A tyrosine on a strand near the N-terminus is the landmark of this site, with arginines on either side. The target is the bacterial UPF0235 protein D0433_08540, and the starting design is a 90-residue minibinder. All the structures and binding outcomes here are computed, and none comes from an assay.

Target sequence: MSGKYIAVYVHPRARQRRIALRGENRYEVWVPEAPADGAANKAVQRLLAEALTVAPSRLALIRGHTSRKKVFQLMSA

Starting binder: GISVEVIIEVDNGEPLKGDYTVIDQELYDIDDYIVFIDILRVREDGRVRIVVRLWYELADDDEEEDEEEREEVIRRGVEIARRIVERLLQ

This is the structural model for those sequences.
């Protein structure tokens, strides 16, 4: 199974949404939502999908549901 | 003939230099850490090498780093990386 793992560090309670690349498959994301909130997870997914130019459904949260440290898996098309 | 150099690296926070392609990635949960093992083909200065790059982080942002645990996680991660290298060289 081919997959790509993407590590994300989330800065919650941010004034505006932002994403920055910090290394090989490593991002920092700023969102207004609280870090343990499912809304934060969706916001992070959408920002990451936009940055990667992929559909959000190709990104699955596999680690860090309630943590600022999240891992997404980019599924093959 | 052609020989391919295979190296194991532990990520020190510096970006990889050169052009690279991700061949494969493996993810492991080891104690309180998530361990990533990237298998990369790297071109630098006209040379091609395979780099098996280990990196890790505490899985939960509420946890405190324990130096002994971190060193053990690195040791176990390197052992996995060595088995990957053995597989690649067969």

## Design 1: L27E

The predicted consequence of L27E is greatly weakened binding. The binder's Leu27, on its second strand, rests against the target's Tyr5, while the glutamate variant has no reliable docked position. Burying a charge against that ring is probably costly.

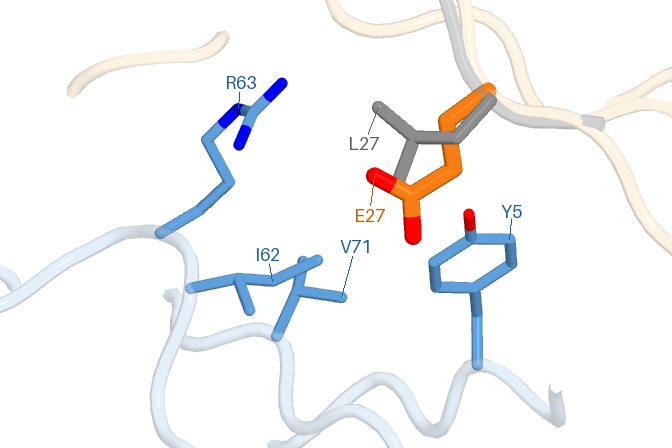
L27E overlaid on the earlier pose, with the old side chain gray, the new one orange, and target Tyr5, Ile62, Arg63 and Val71 blue. Dashes in these pictures mark polar contacts in a single prediction; the text counts only contacts that most of the models share.

## Design 2: I34M

With I34M, predicted binding improves on the start. Ile34, on the binder's third strand, touches the target's Arg63. Methionine keeps that contact and also reaches the target's Val71, so a longer, flexible side chain seems to fill this patch better. The swap is carried forward.

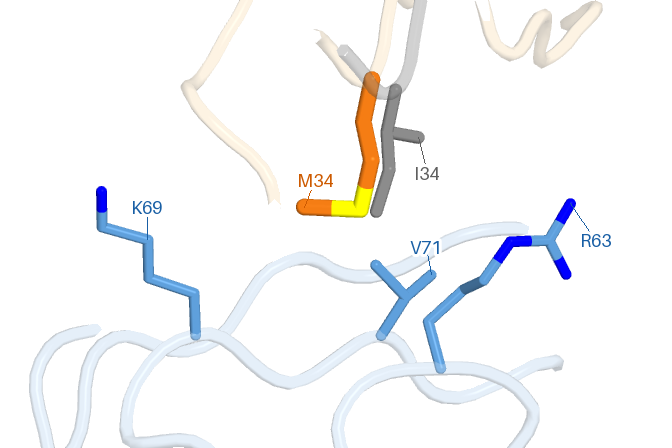
I34M with target Arg63, Lys69 and Val71.

## Design 3: W55D

Against the best design so far, W55D is predicted to make a poorer binder. The tryptophan on the fourth strand covers the target's Ala7 and Arg26. Aspartate forms a salt bridge with Arg26 but leaves Ala7, and the binder's Asp11 loses its own bridge to that arginine. The new charge pair apparently cannot replace a broad ring.

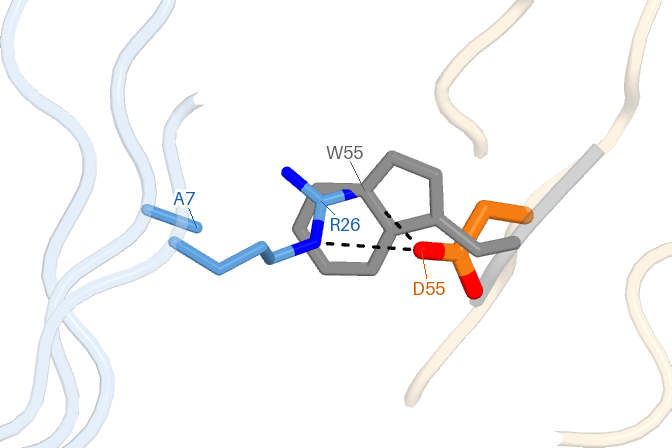
W55D with target Ala7 and Arg26.

## Design 4: Q25M

Q25M greatly weakens predicted binding. The binder's Gln25, on the second strand, lies against the target's Tyr5 and hydrogen-bonds to its backbone. Methionine is similar in size but lacks the polar tip, which may be why the model finds no convincing pose.

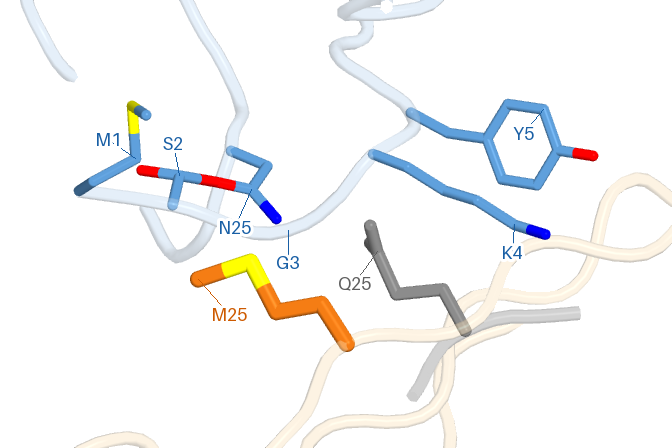
Q25M overlaid on the earlier pose, with target Gly3, Lys4, Tyr5 and Asn25.

## Design 5: D24E

With D24E, modelled binding deteriorates. The binder's Asp24, also on the second strand, only grazes the target's Lys4. Glutamate makes no lasting contact, and the binder shifts on the target. The charge is the same, so length may matter, though such a faint contact explains little.

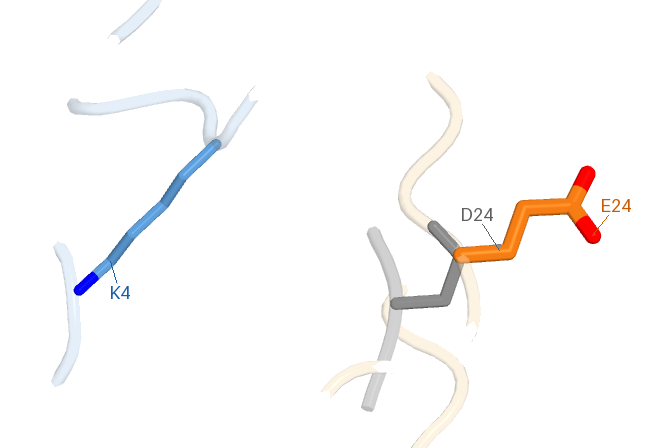
D24E with target Lys4.

## Design 6: L27F and R53L

Together, L27F and R53L make a poorer predicted binder. Phenylalanine at 27 still meets the target's Tyr5. On the fourth strand, leucine removes the binder's Arg53 from beside the target's Arg26 and makes no stable contact itself. Relieving that like-charge pairing looks helpful on paper, but the pair loses, and neither swap can be singled out.

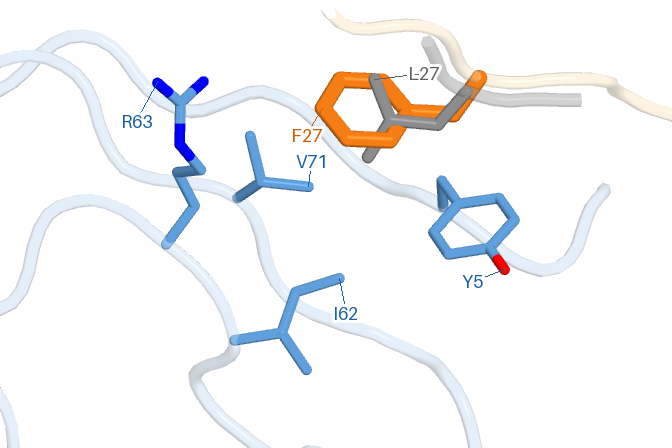
L27F with target Tyr5, Ile62, Arg63 and Val71.

## Design 7: V22A

The computed consequence of V22A is much weaker binding. The binder's Val22, on the second strand, sits against the target's Gly3, and with alanine the docking becomes uncertain. Glycine has no side chain, so the binder probably has to supply the bulk here. Valine also favors strand structure more than alanine does.

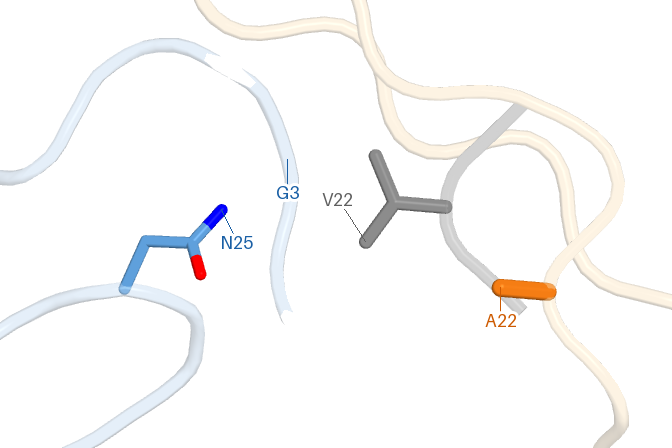
V22A overlaid on the earlier pose, with target Gly3 and Asn25.

## Design 8: R53E

With R53E, predicted binding deteriorates sharply. Reversing the charge of the binder's Arg53 might seem to suit the target's Arg26, yet no dependable pose emerges. The target's Glu24 is also nearby, and the binder is already very acidic, so another carboxylate may bring more repulsion than attraction.

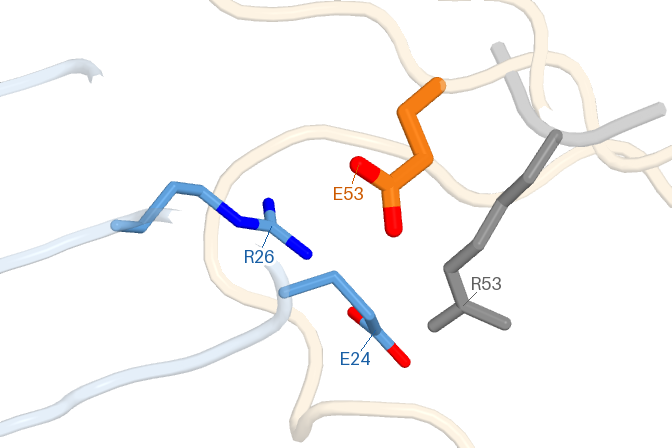
R53E overlaid on the earlier pose, with target Glu24 and Arg26.

## Design 9: D24N and A59E

Combining D24N and A59E is expected to give a far poorer binder. Beforehand, the binder's Asp24 brushes the target's Lys4, and its loop residue Ala59 brushes the target's Ser67 and Lys69. The variant has no trustworthy pose, and these light contacts don't reveal which swap is responsible.

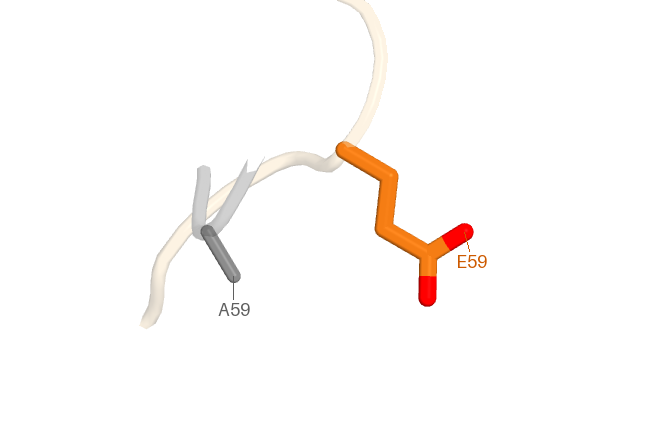
A59E overlaid on the earlier pose, with no target residue close enough to draw.

## Design 10: D38N

D38N strengthens predicted binding. The binder's Asp38, on the third strand, has no consistent target contact, whereas asparagine just reaches the target's Glu24. The binder's Leu40 now settles against that glutamate, Arg53 forms a salt bridge with it, and Phe36 picks up the target's Tyr5.

Removing a negative charge plausibly lets the Glu24 loop come closer, even though this puts it near the binder's Asp11. The best design so far now carries I34M and D38N.

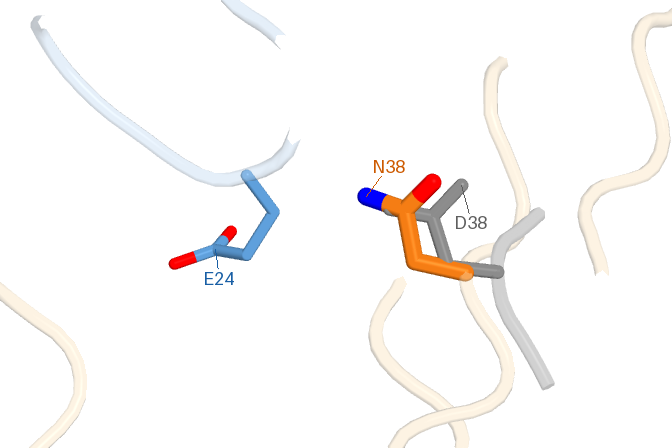
D38N with target Glu24.

## Design 11: R53D and L58G

With R53D and L58G, computed binding falls steeply. The binder's position 53 trades its salt bridge with the target's Glu24 for one with Arg26. Further along the fourth strand, glycine loses the backbone hydrogen bond that Leu58 makes to the target's Lys69. Either could hurt, although the result agrees with R53E in suggesting that an acid is unwelcome at 53.

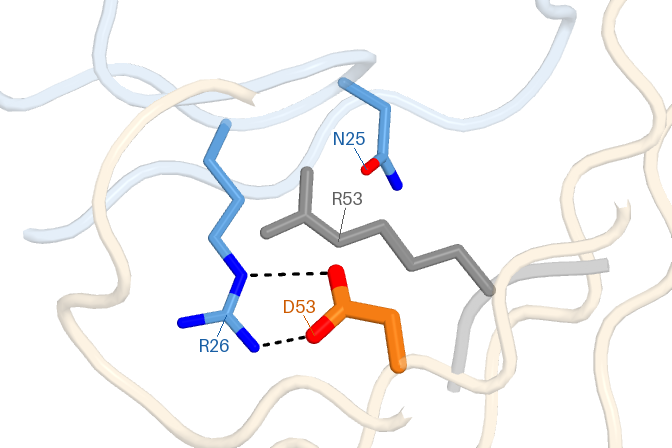
R53D with target Asn25 and Arg26, the old binder overlaid on the new pose.

## Design 12: E26R and F36W

E26R plus F36W makes a much poorer binder in the model. The binder's second-strand position 26 still touches the target's Ser2, and tryptophan at 36 meets the target's Tyr5, Ala7 and Val71, just as phenylalanine does. The binder's Glu57 loses its salt bridge to the target's Lys69. Crowding by the larger ring is possible, but the contacts don't account for so large a drop.

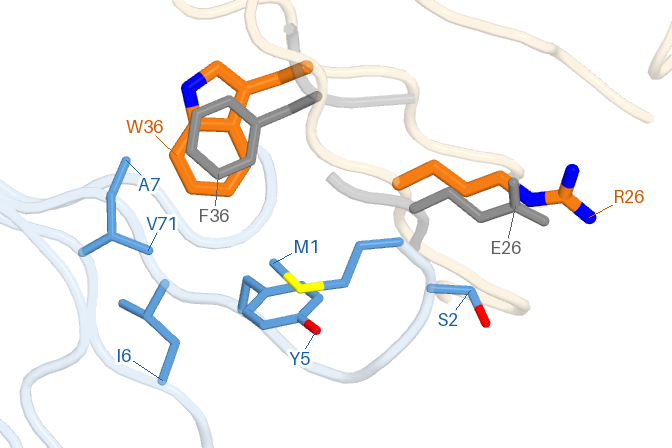
F36W and E26R with target Met1, Ser2, Tyr5, Ala7 and Val71.

## Design 13: Q25T and E63A

The predicted consequence of Q25T with E63A is stronger binding. Threonine gives up the glutamine's hydrogen bond to the target's Tyr5 backbone. It still packs on Tyr5, hydrogen-bonds to the target's Asn25 and pairs backbone to backbone with Gly3. Nearby, the binder's Val22 and Asp24 gain hydrogen bonds to the target's Lys4 and Ser2, respectively.

The binder's loop position 63 makes no regular contact either way. Threonine's preference for strands could help, as could shedding an acid, but neither swap is tested alone. Both are carried forward.

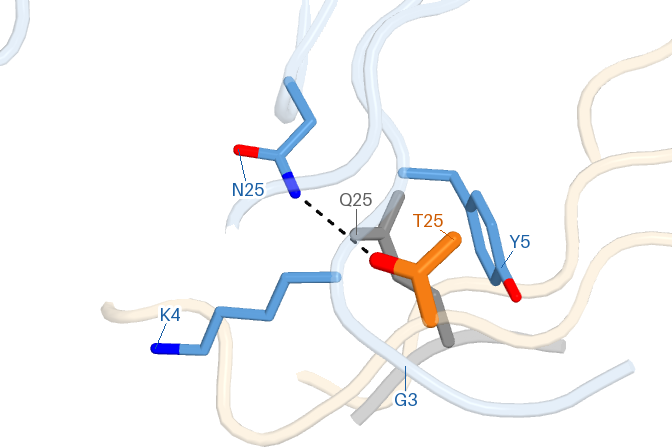
Q25T with target Gly3, Lys4, Tyr5 and Asn25.

## Design 14: E14R and T25Q

With E14R and T25Q, predicted binding stays about the same. The binder's loop position 14 remains clear of the target. Glutamine at 25 regains its bond to the target's Tyr5 backbone, while the binder's Val22 and Asn38 lose hydrogen bonds. Unless E14R masks a difference, either polar residue serves at 25, which cautions against crediting threonine for the previous gain. Neither swap is kept.

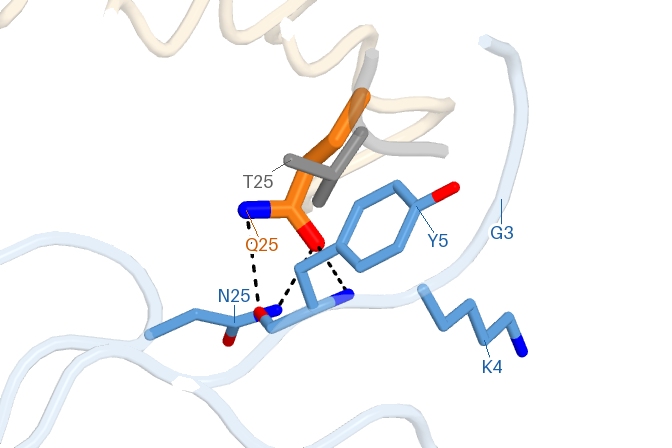
T25Q with target Gly3, Lys4, Tyr5 and Asn25.

## Design 15: F36L and L58M

F36L with L58M is predicted to make a far poorer binder. Leucine at 36 keeps the target's Tyr5 and touches Asn25, but no longer reaches Ala7 or Val71. Methionine at 58 retains the backbone bond to the target's Lys69, while the binder's Leu27 loses its backbone pairing with the target's Met1. The smaller side chain at 36 is the likelier cause, though it isn't isolated.

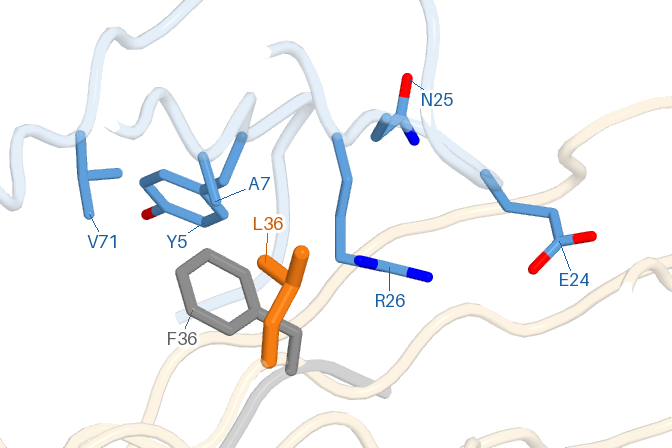
F36L with target Tyr5, Ala7, Glu24, Asn25, Arg26 and Val71.

## Design 16: W55D

In this newer background, W55D again weakens predicted binding. The binder's Asp55 and Glu57 both form salt bridges with the target's Arg26, but Asp11 loses its bridge and the tryptophan's packing on the target's Ala7 and Arg26 is gone. The repeat supports the idea that this spot needs surface coverage more than added charge.

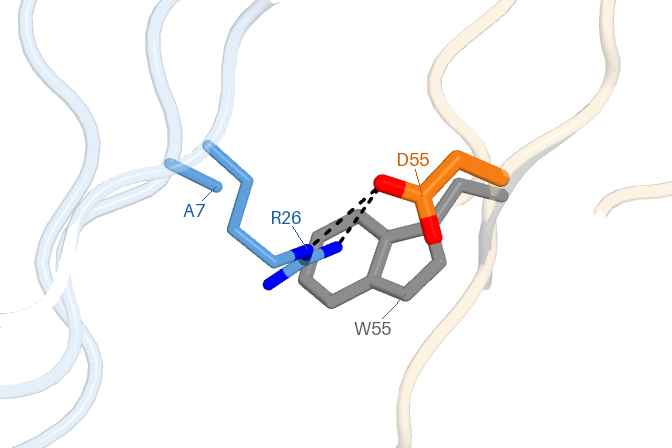
W55D with target Ala7 and Arg26.

## Design 17: E57D

With E57D, modelled binding is essentially unchanged. The binder's Glu57, on the fourth strand, lies against the target's Lys69 and forms a salt bridge with it. The shorter aspartate does both, although the binder's Asp60 loses a backbone bond to that lysine. Glutamate stays.

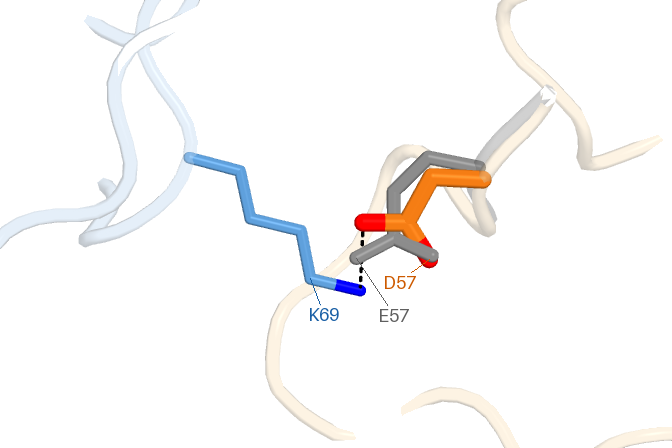
E57D with target Lys69.

## Design 18: E57Q

E57Q gives a roughly equivalent predicted binder. Glutamine still rests on the target's Lys69 but cannot form the salt bridge, which suggests that this charge pair contributes little. The swap is not carried forward.

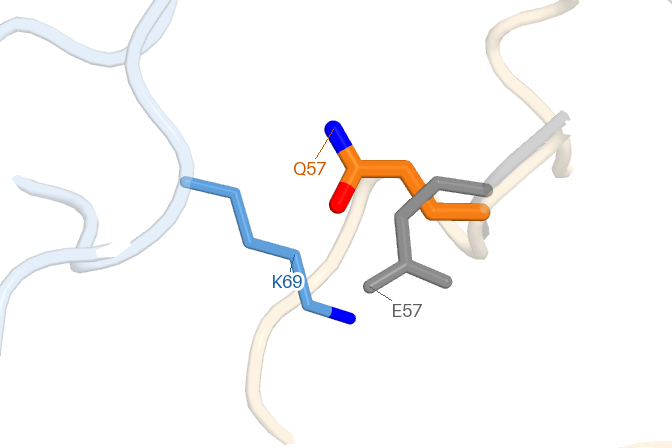
E57Q with target Lys69.

## What the target wants

The best design overall is design 13, carrying Q25T, I34M, D38N and E63A. It is predicted to bind far better than the start, with a confidently modelled interface.

Final binder: GISVEVIIEVDNGEPLKGDYTVIDTELYDIDDYMVFINILRVREDGRVRIVVRLWYELADDDAEEDEEEREEVIRRGVEIARRIVERLLQ

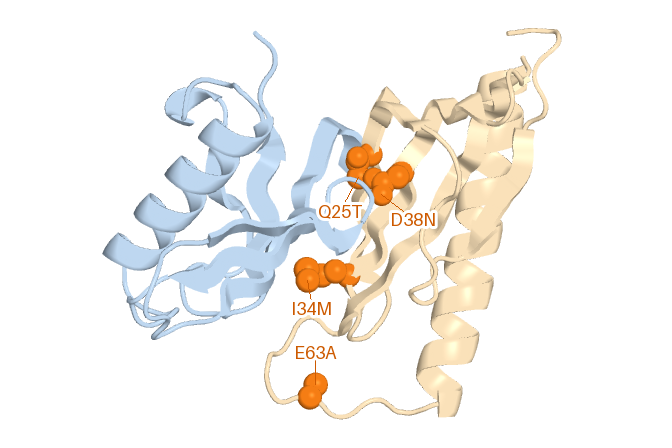
The final complex, with the target pale blue, the binder pale orange and the side chains that differ from the start as orange spheres.

The predictions favor a binder whose second strand pairs with the target's N-terminal strand. Along it, they prefer valine at 22, aspartate at 24, a polar threonine or glutamine at 25, and leucine at 27 against the target's Tyr5.

Across the sheet, they favor hydrophobic coverage, with the binder's Met34 on the target's Val71, Phe36 spanning Tyr5, Ala7 and Val71, and Trp55 over Ala7 and Arg26. The case for Phe36 rests only on paired swaps. Around the target's Glu24, they favor a neutral asparagine at binder position 38 and arginine at 53. Position 57 tolerates glutamate, aspartate or glutamine.

The changes to avoid, on these predictions, are acids at binder positions 27, 38, 53 and 55, a smaller side chain at 22, a longer acid at 24 and a nonpolar one at 25. Above all, they argue against giving up good packing to gain a salt bridge with the target's Arg26.